# Fitting an antibody to MJ0764

The surface this antibody covers is a patchwork of strands, loops and a little helix, with both charged and aromatic side chains. It belongs to MJ0764, an uncharacterized protein from Methanocaldococcus jannaschii.

Target sequence: MIEKVYEFKRDAKTKVVEKLVNTEHVQINHIVLPRGEQMPKHYSNSYVHLIIIKGEMTLTLEDQEPHNYKEGNIVYVPFNVKMLIQNINSDILEFFVVKAPHPKKLNAPEDPIKCE

Starting antibody Fv: VH: QVQLVESGGGVVRPGRSLRLSCAASGFTFRLRRMNWVRQAPGKGLEWVAYIVGEGSIKYYRDSVKGRFTISRDDSKNTLYLQMNSLRTEDTAVYYCARDTLVGYEDEPLTNIIHVWGLGTTVTVSS VL: DIVMTQSPLSLSVTPGEPASISCRSSQSLVDSNGYNALDWYLQKPGHSPQLLIYLGSNRASGVPDRFSGSGSGTEYTLKISRVEAEDVGVYYCMQHLTSRYTFGQGTKLEIK

Modelled complex:
Amino acid sequence: MIEKVYEFKRDAKTKVVEKLVNTEHVQINHIVLPRGEQMPKHYSNSYVHLIIIKGEMTLTLEDQEPHNYKEGNIVYVPFNVKMLIQNINSDILEFFVVKAPHPKKLNAPEDPIKCE
Amino acid sequence: QVQLVESGGGVVRPGRSLRLSCAASGFTFRLRRMNWVRQAPGKGLEWVAYIVGEGSIKYYRDSVKGRFTISRDDSKNTLYLQMNSLRTEDTAVYYCARDTLVGYEDEPLTNIIHVWGLGTTVTVSS
Amino acid sequence: DIVMTQSPLSLSVTPGEPASISCRSSQSLVDSNGYNALDWYLQKPGHSPQLLIYLGSNRASGVPDRFSGSGSGTEYTLKISRVEAEDVGVYYCMQHLTSRYTFGQGTKLEIK
């Protein structure tokens, strides 16, 4: 078949982290965070788009104040930005993380430490 | 191949302004966090400011906040430091420095200050 | 701001002998991923600083294996197993746990 189909878990009530698509062109992850859960704080390793499909995301970038974004929003996070994603205000936060290009493309040979 | 070359240093009186430049080559400039670090004569290293790629997030040490502005022009591969209201305490060699992302393939990466320029000297005196 | 305190501030070493430099921070430098946000730099006389050790214990590319870093939390150590003439200079620790990076005062290493 020419097309490829990727299914994701629906209606989850517990924490979910699914790495759905993993190609050299794009990485797409599906995340479900119950109230009080969060992702590890880290630096974004690609150009990131957060597609919020349920609930409200509390997003802290670098030393900015936290900002809240509801379902129906796409939030762009540039490469190499410290990022913390939390569910503080909703029963379930559900979103997709789109990384394009794949993170490996941005650690290409011009970075001597990564090339070892 | 990776090279950082600072310029724009000089001798100025207190209260005046100066703009430092750092020309970068040998890497994809727009992807890297960049820093200014200074060293007063006979003293230790002091971090001044950094700027995240695309220039949207800037951070400063308290003693220069409001007086200094870090900026970058990714089309020219150049980092800048605009220094206003200069004081004698700002007298130093100013280094441009580039971060490098480190970590393993599927683990979170972090930034470290890795590549240093040659420095440019700023003297603020009456 | 996180205060970084180096000890000693100066040391004089006979060639071939070991040297040890310590760095203490006013709070833990372990980040949320378990990394030690502490790096070591050497500034040789007349030169720009160069990275020696990153994240507490990792040698930068091209750094001789006689240099080693250890420690965690608030206490970190840089060791040189056998000091050579080319090791003369000022050694700095630096923390990058917070957005306000801070350096130690420096440790000047001289040859006896």

All structures and outcomes here are computed, and none has been tested in the laboratory. Residues are numbered sequentially along each chain, not by an antibody scheme. Each variant is compared with the parent sequence, the best design up to that point.

## Heavy-chain CDR-H3 and neighbouring loops

What does heavy-chain N111H do in CDR-H3? Predicted binding is essentially unchanged, and the parent sequence stays. Neither antibody is placed reliably on the target, so the contacts of asparagine and histidine cannot be compared.

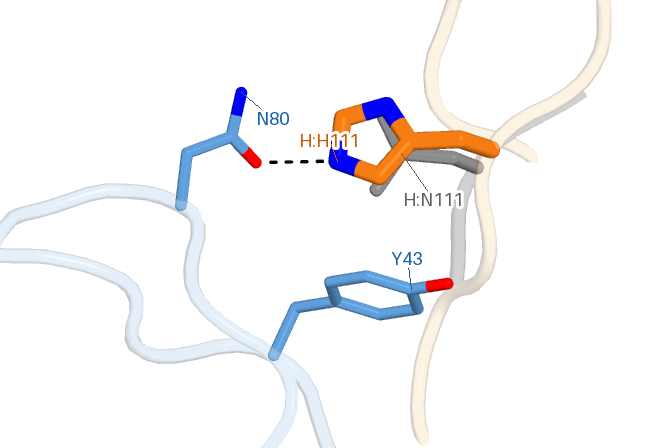
Heavy-chain N111H with target Tyr43 and Asn80, showing the old side chain in gray, the new in orange and target residues in blue. Each close-up shows one of several predicted models, with close polar atoms joined by dashes; the text counts only contacts that most of the models share.

Do heavy-chain L31I, L101Y and H114A help? The variant comes out behind in the prediction. It reshapes an aliphatic side chain in CDR-H1 and both adds and removes a ring in CDR-H3, but without a dependable pose, contacts cannot explain the decline.

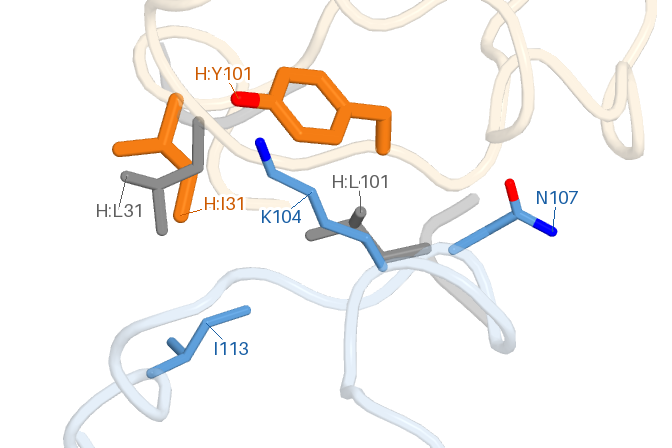
Heavy-chain L101Y and L31I with target Lys104, Asn107 and Ile113, the parent overlaid on the variant's pose.

What about heavy-chain L31Y and I112W with light-chain N33Q? Computed binding goes down. All three side chains grow, yet the antibody's placement remains uncertain and no single substitution can be blamed.

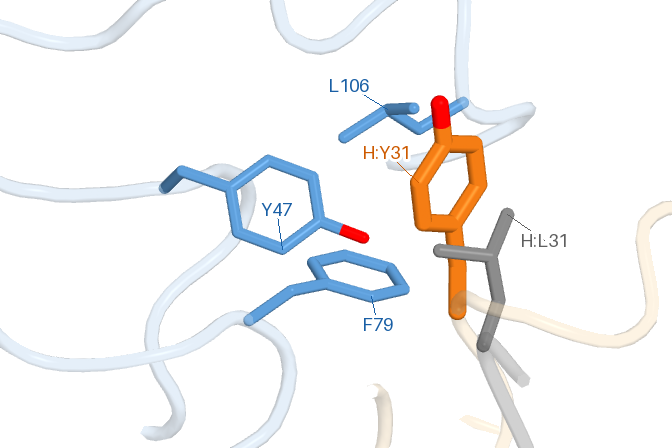
Heavy-chain L31Y with target Tyr47, Phe79 and Leu106.

How does heavy-chain E107Y fare with light-chain N33D and A37E? Predicted binding is greatly improved, and this variant becomes the parent sequence. A credible pose now emerges: heavy-chain Tyr107 rests against target Pro40 and His42, while light-chain Asp33 touches target Pro40 and Lys41 and hydrogen-bonds to the lysine's backbone. Light-chain Glu37 forms a salt bridge with the same lysine. A ring against rings and acids around a positive charge plausibly suit this patch, although the credit belongs to the three substitutions together.

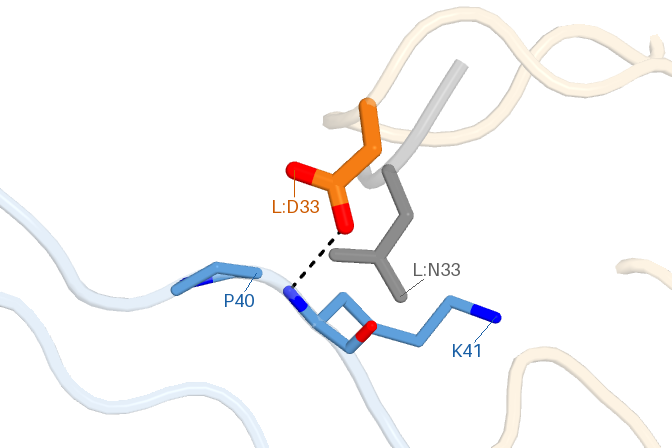
Light-chain N33D with target Pro40 and Lys41, the parent overlaid on the variant's pose.

## Around target Tyr43, Asn45 and Asn80

Is there room for heavy-chain P108F? The variant probably underperforms in silico and is set aside. Phenylalanine keeps proline's backbone hydrogen bond with target Tyr43 and its contact with Asn45, and adds packing against Tyr43, Phe79 and Asn107. Elsewhere, however, heavy-chain Arg98 loses its salt bridge to target Asp111 and heavy-chain Leu101 leaves Tyr43, which may offset the gains.

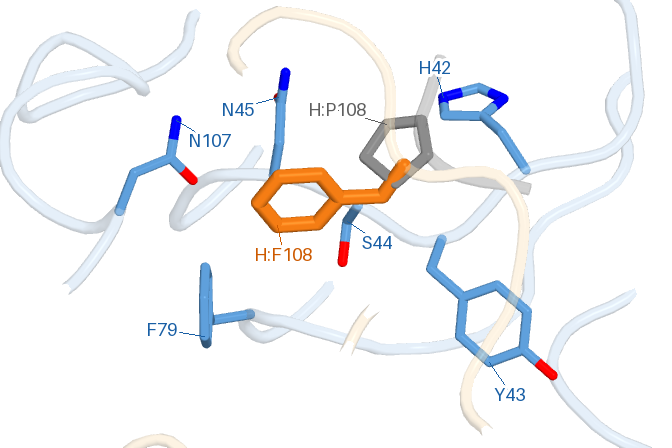
Heavy-chain P108F with target Tyr43, Asn45, Phe79 and Asn107.

What follows from heavy-chain E105H and Y107F plus light-chain E37Y? The combination is predicted to be damaging. The pose shifts, and heavy-chain position 105 loses its backbone hydrogen bond to target Asn45, though heavy-chain Phe107 still covers target Pro40 and His42. Light-chain Tyr37 finds no stable partner in place of the salt bridge to target Lys41, so the missing charge is one possible cause.

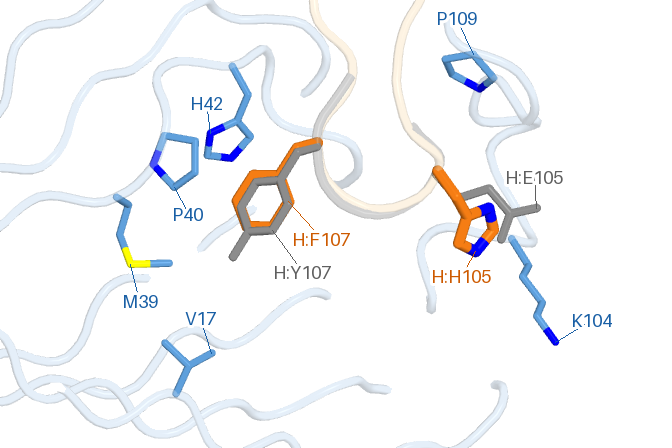
Heavy-chain Y107F and E105H with target Met39, Pro40, His42 and Pro109.

How do heavy-chain Y104S and L109I work with light-chain S99N? Predicted binding is reduced. Heavy-chain Tyr104 only grazes target Glu116, so serine has little contact to lose there. Heavy-chain position 109 and light-chain position 99 give up backbone hydrogen bonds to target Lys41 and Asp63, respectively. This suggests that side chains can matter through the way they position a loop's backbone.

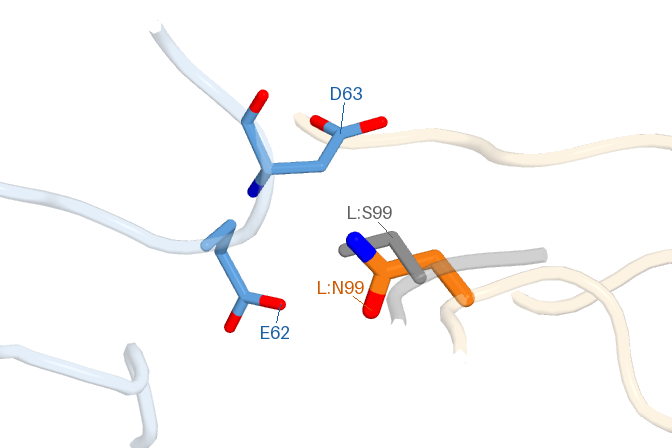
Light-chain S99N with target Glu62 and Asp63.

Does the extra methylene of heavy-chain N111Q matter? The variant comes out behind in the prediction. Like asparagine, glutamine lies against target Tyr43 and hydrogen-bonds to Asn80, so local contacts do not explain the result. The longer side chain may disturb its surroundings, since heavy-chain Phe27 and Thr28 both let go of target Glu110.

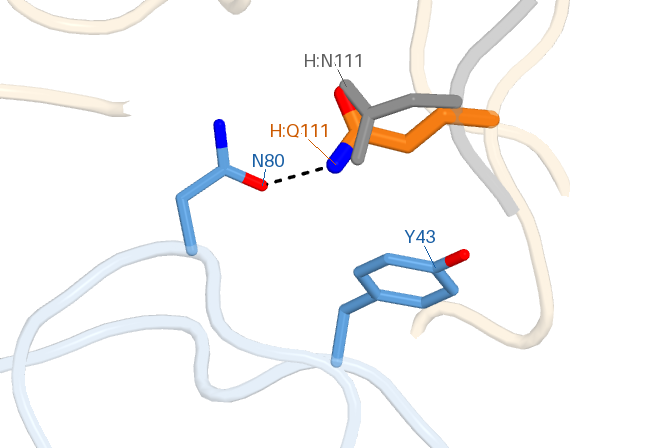
Heavy-chain N111Q with target Tyr43 and Asn80.

What happens with heavy-chain R33Y in CDR-H1? Computed binding goes down sharply. The parent's arginine forms a salt bridge with target Glu62, leans on Asn80 and hydrogen-bonds to that residue's backbone. With tyrosine, the antibody no longer has a reliable pose. Because this substitution stands alone, it points to heavy-chain Arg33 as an anchor whose charge and flexible reach a neutral ring cannot replace.

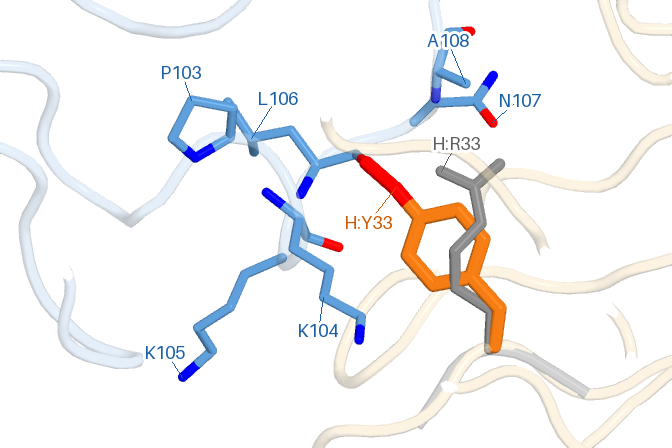
Heavy-chain R33Y with target Pro103 through Ala108, the parent overlaid on the variant's pose.

And if heavy-chain P108F comes with heavy-chain E105I and light-chain L97Y? This variant underperforms in silico. Heavy-chain Phe108 again packs broadly, while heavy-chain Ile105 touches target Asn107 but lacks the backbone hydrogen bond to Asn45. Light-chain Tyr97 merely brushes target Lys82, where leucine makes a backbone hydrogen bond. Added hydrophobic bulk seems a poor trade for these polar links.

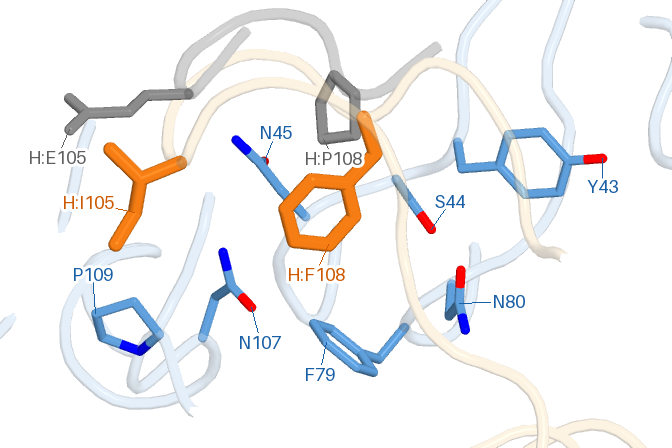
Heavy-chain P108F and E105I with target Tyr43, Asn45, Phe79 and Asn107.

What is the effect of heavy-chain T110A? It comes out slightly ahead in the prediction and joins the parent sequence. Threonine and alanine both just skim target Tyr43, so the benefit may be indirect. As the pose shifts, heavy-chain Leu31 and Arg32 reach target Asn107 and heavy-chain Thr100 meets target Glu110. In exchange, heavy-chain Phe27 and Thr28 leave Glu110, and heavy-chain Arg98 parts from target Asp111.

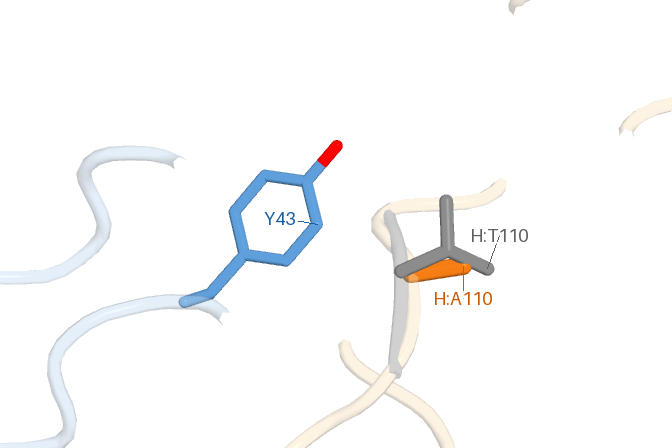
Heavy-chain T110A with target Tyr43.

Where do heavy-chain Y104D and A110G with light-chain D33N lead? Predicted binding is reduced. The pose moves again, and heavy-chain position 104 exchanges target Ile113 and Cys115 for Asn45, Pro103, Lys104 and Asn107. Heavy-chain Gly110 still skims target Tyr43, and light-chain Asn33 keeps the hydrogen bond to the backbone of target Lys41. A redirected, more flexible CDR-H3 or less negative charge near that lysine could be responsible.

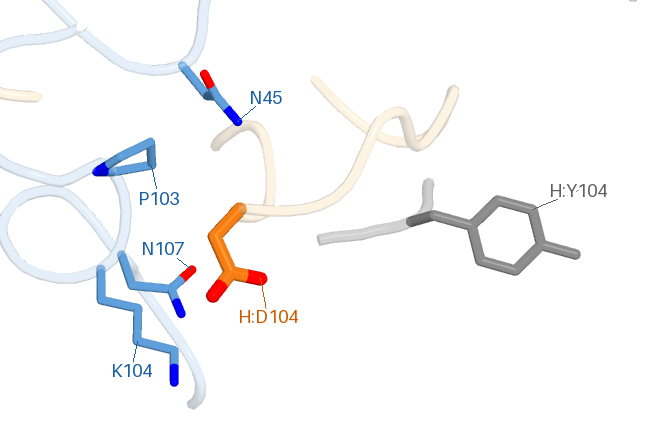
Heavy-chain Y104D with target Asn45, Pro103, Lys104 and Asn107, the parent overlaid on the variant's pose.

## The light-chain loops

Does light-chain S99K suit CDR-L3? It is predicted to be damaging. Lysine gains a salt bridge with target Glu62 but loses serine's backbone hydrogen bond to Asp63, and the pose shifts. The earlier variant with asparagine here loses that bond too, suggesting that a small residue fits better even than one of complementary charge.

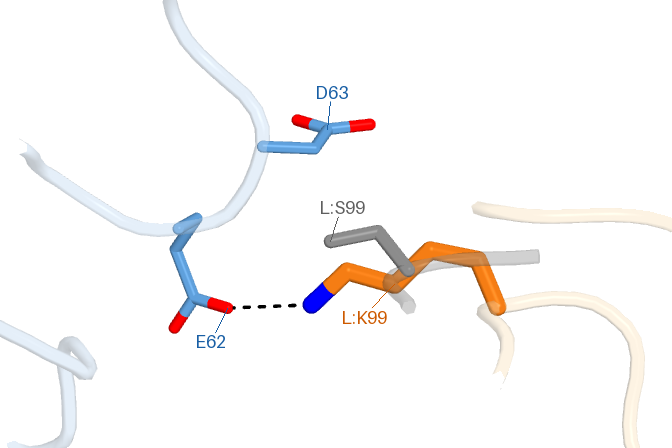
Light-chain S99K with target Glu62 and Asp63.

What does light-chain A60F do in CDR-L2? Computed binding goes up, and the substitution is carried forward. Neither alanine nor phenylalanine holds a lasting contact with the target. Elsewhere, heavy-chain Leu109 and light-chain Leu55 leave target Ile113, and heavy-chain Arg33 leaves target Tyr43. The contacts do not account for this gain.

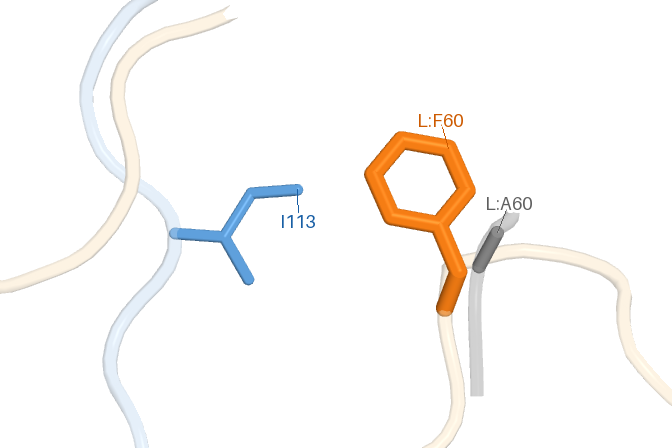
Light-chain A60F with target Ile113.

Are two acids interchangeable in light-chain D31E? The glutamate variant comes out behind in the prediction. It keeps the salt bridge to target Lys41 and adds another to Lys82. However, heavy-chain Arg32 loses its salt bridge to target Glu110, and heavy-chain Tyr50 its hydrogen bond to target Glu62. The longer reach may come at the heavy chain's expense.

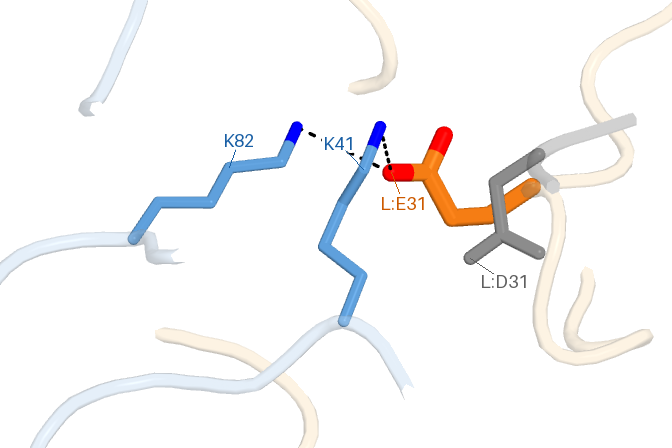
Light-chain D31E with target Lys41 and Lys82.

## Along the target's C-terminal loop

How do heavy-chain R32H, Y104S and P108F perform together? They underperform in silico. Histidine replaces the salt bridge to target Glu110 with a hydrogen bond and packing, and serine gives up a faint touch on target Lys114 and Cys115. Phenylalanine again widens its contacts, while heavy-chain Arg33 loses its hydrogen bond to target Asn80. Weaker polar anchoring is a plausible cause, but the three effects cannot be separated.

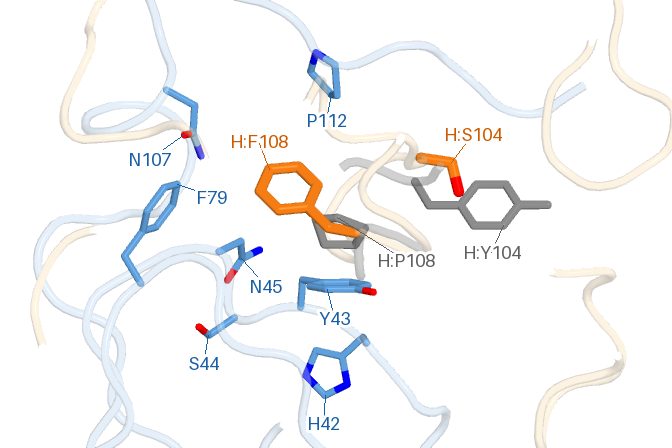
Heavy-chain P108F and Y104S with target Tyr43, Asn45, Asn107 and Pro112.

What comes of adding a side chain with heavy-chain G103M? Predicted binding is reduced. Methionine retains glycine's backbone pairing with target Ile113, extends it to Cys115 and lies against Pro112. Meanwhile, heavy-chain Arg32 loses its salt bridge to target Glu110 and heavy-chain Tyr59 releases target Asp63, losses that may outweigh the closer local fit.

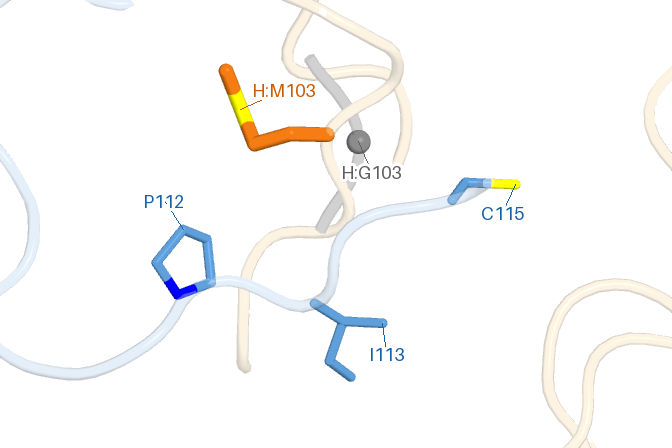
Heavy-chain G103M with target Pro112, Ile113 and Cys115.

## The whole interface

The best design overall carries heavy-chain E107Y and T110A with light-chain N33D, A37E and A60F. It far outperforms the starting antibody in silico, and its interface is modelled with moderate confidence.

Its sequence: VH: QVQLVESGGGVVRPGRSLRLSCAASGFTFRLRRMNWVRQAPGKGLEWVAYIVGEGSIKYYRDSVKGRFTISRDDSKNTLYLQMNSLRTEDTAVYYCARDTLVGYEDYPLANIIHVWGLGTTVTVSS VL: DIVMTQSPLSLSVTPGEPASISCRSSQSLVDSDGYNELDWYLQKPGHSPQLLIYLGSNRFSGVPDRFSGSGSGTEYTLKISRVEAEDVGVYYCMQHLTSRYTFGQGTKLEIK

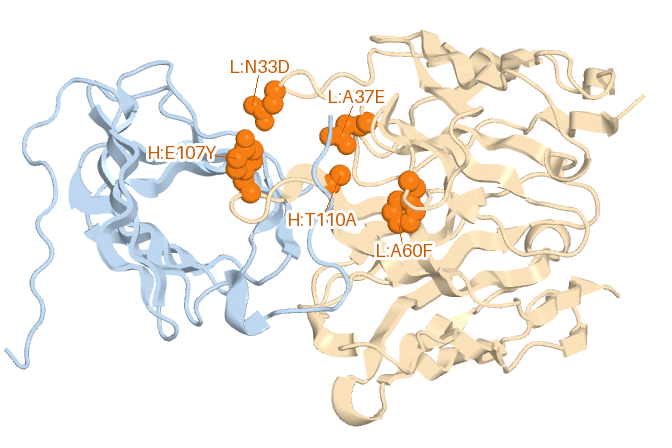
The final complex, with the target pale blue, the antibody pale orange and side chains that differ from the start as orange spheres.

The predictions favor acids at light-chain positions 31, 33 and 37 around target Lys41, with the shorter aspartate at 31, and heavy-chain Tyr107 against target Pro40 and His42. They also favor arginines facing the target's glutamates, above all heavy-chain Arg33 at Glu62 and, less certainly, heavy-chain Arg32 at Glu110.

Compact residues are preferred where the loops hydrogen-bond to the target: heavy-chain Gly103 at target Ile113, heavy-chain Pro108 and Asn111 along target Tyr43, and light-chain Ser99 at target Asp63. Light-chain Phe60 and, slightly, heavy-chain Ala110 improve predicted binding with little or no direct contact.

The predictions argue against replacing heavy-chain Arg33 with a ring or enlarging those compact residues. On this surface, an added salt bridge or broader packing often comes with lost contacts elsewhere, so each substitution is best judged across the whole interface.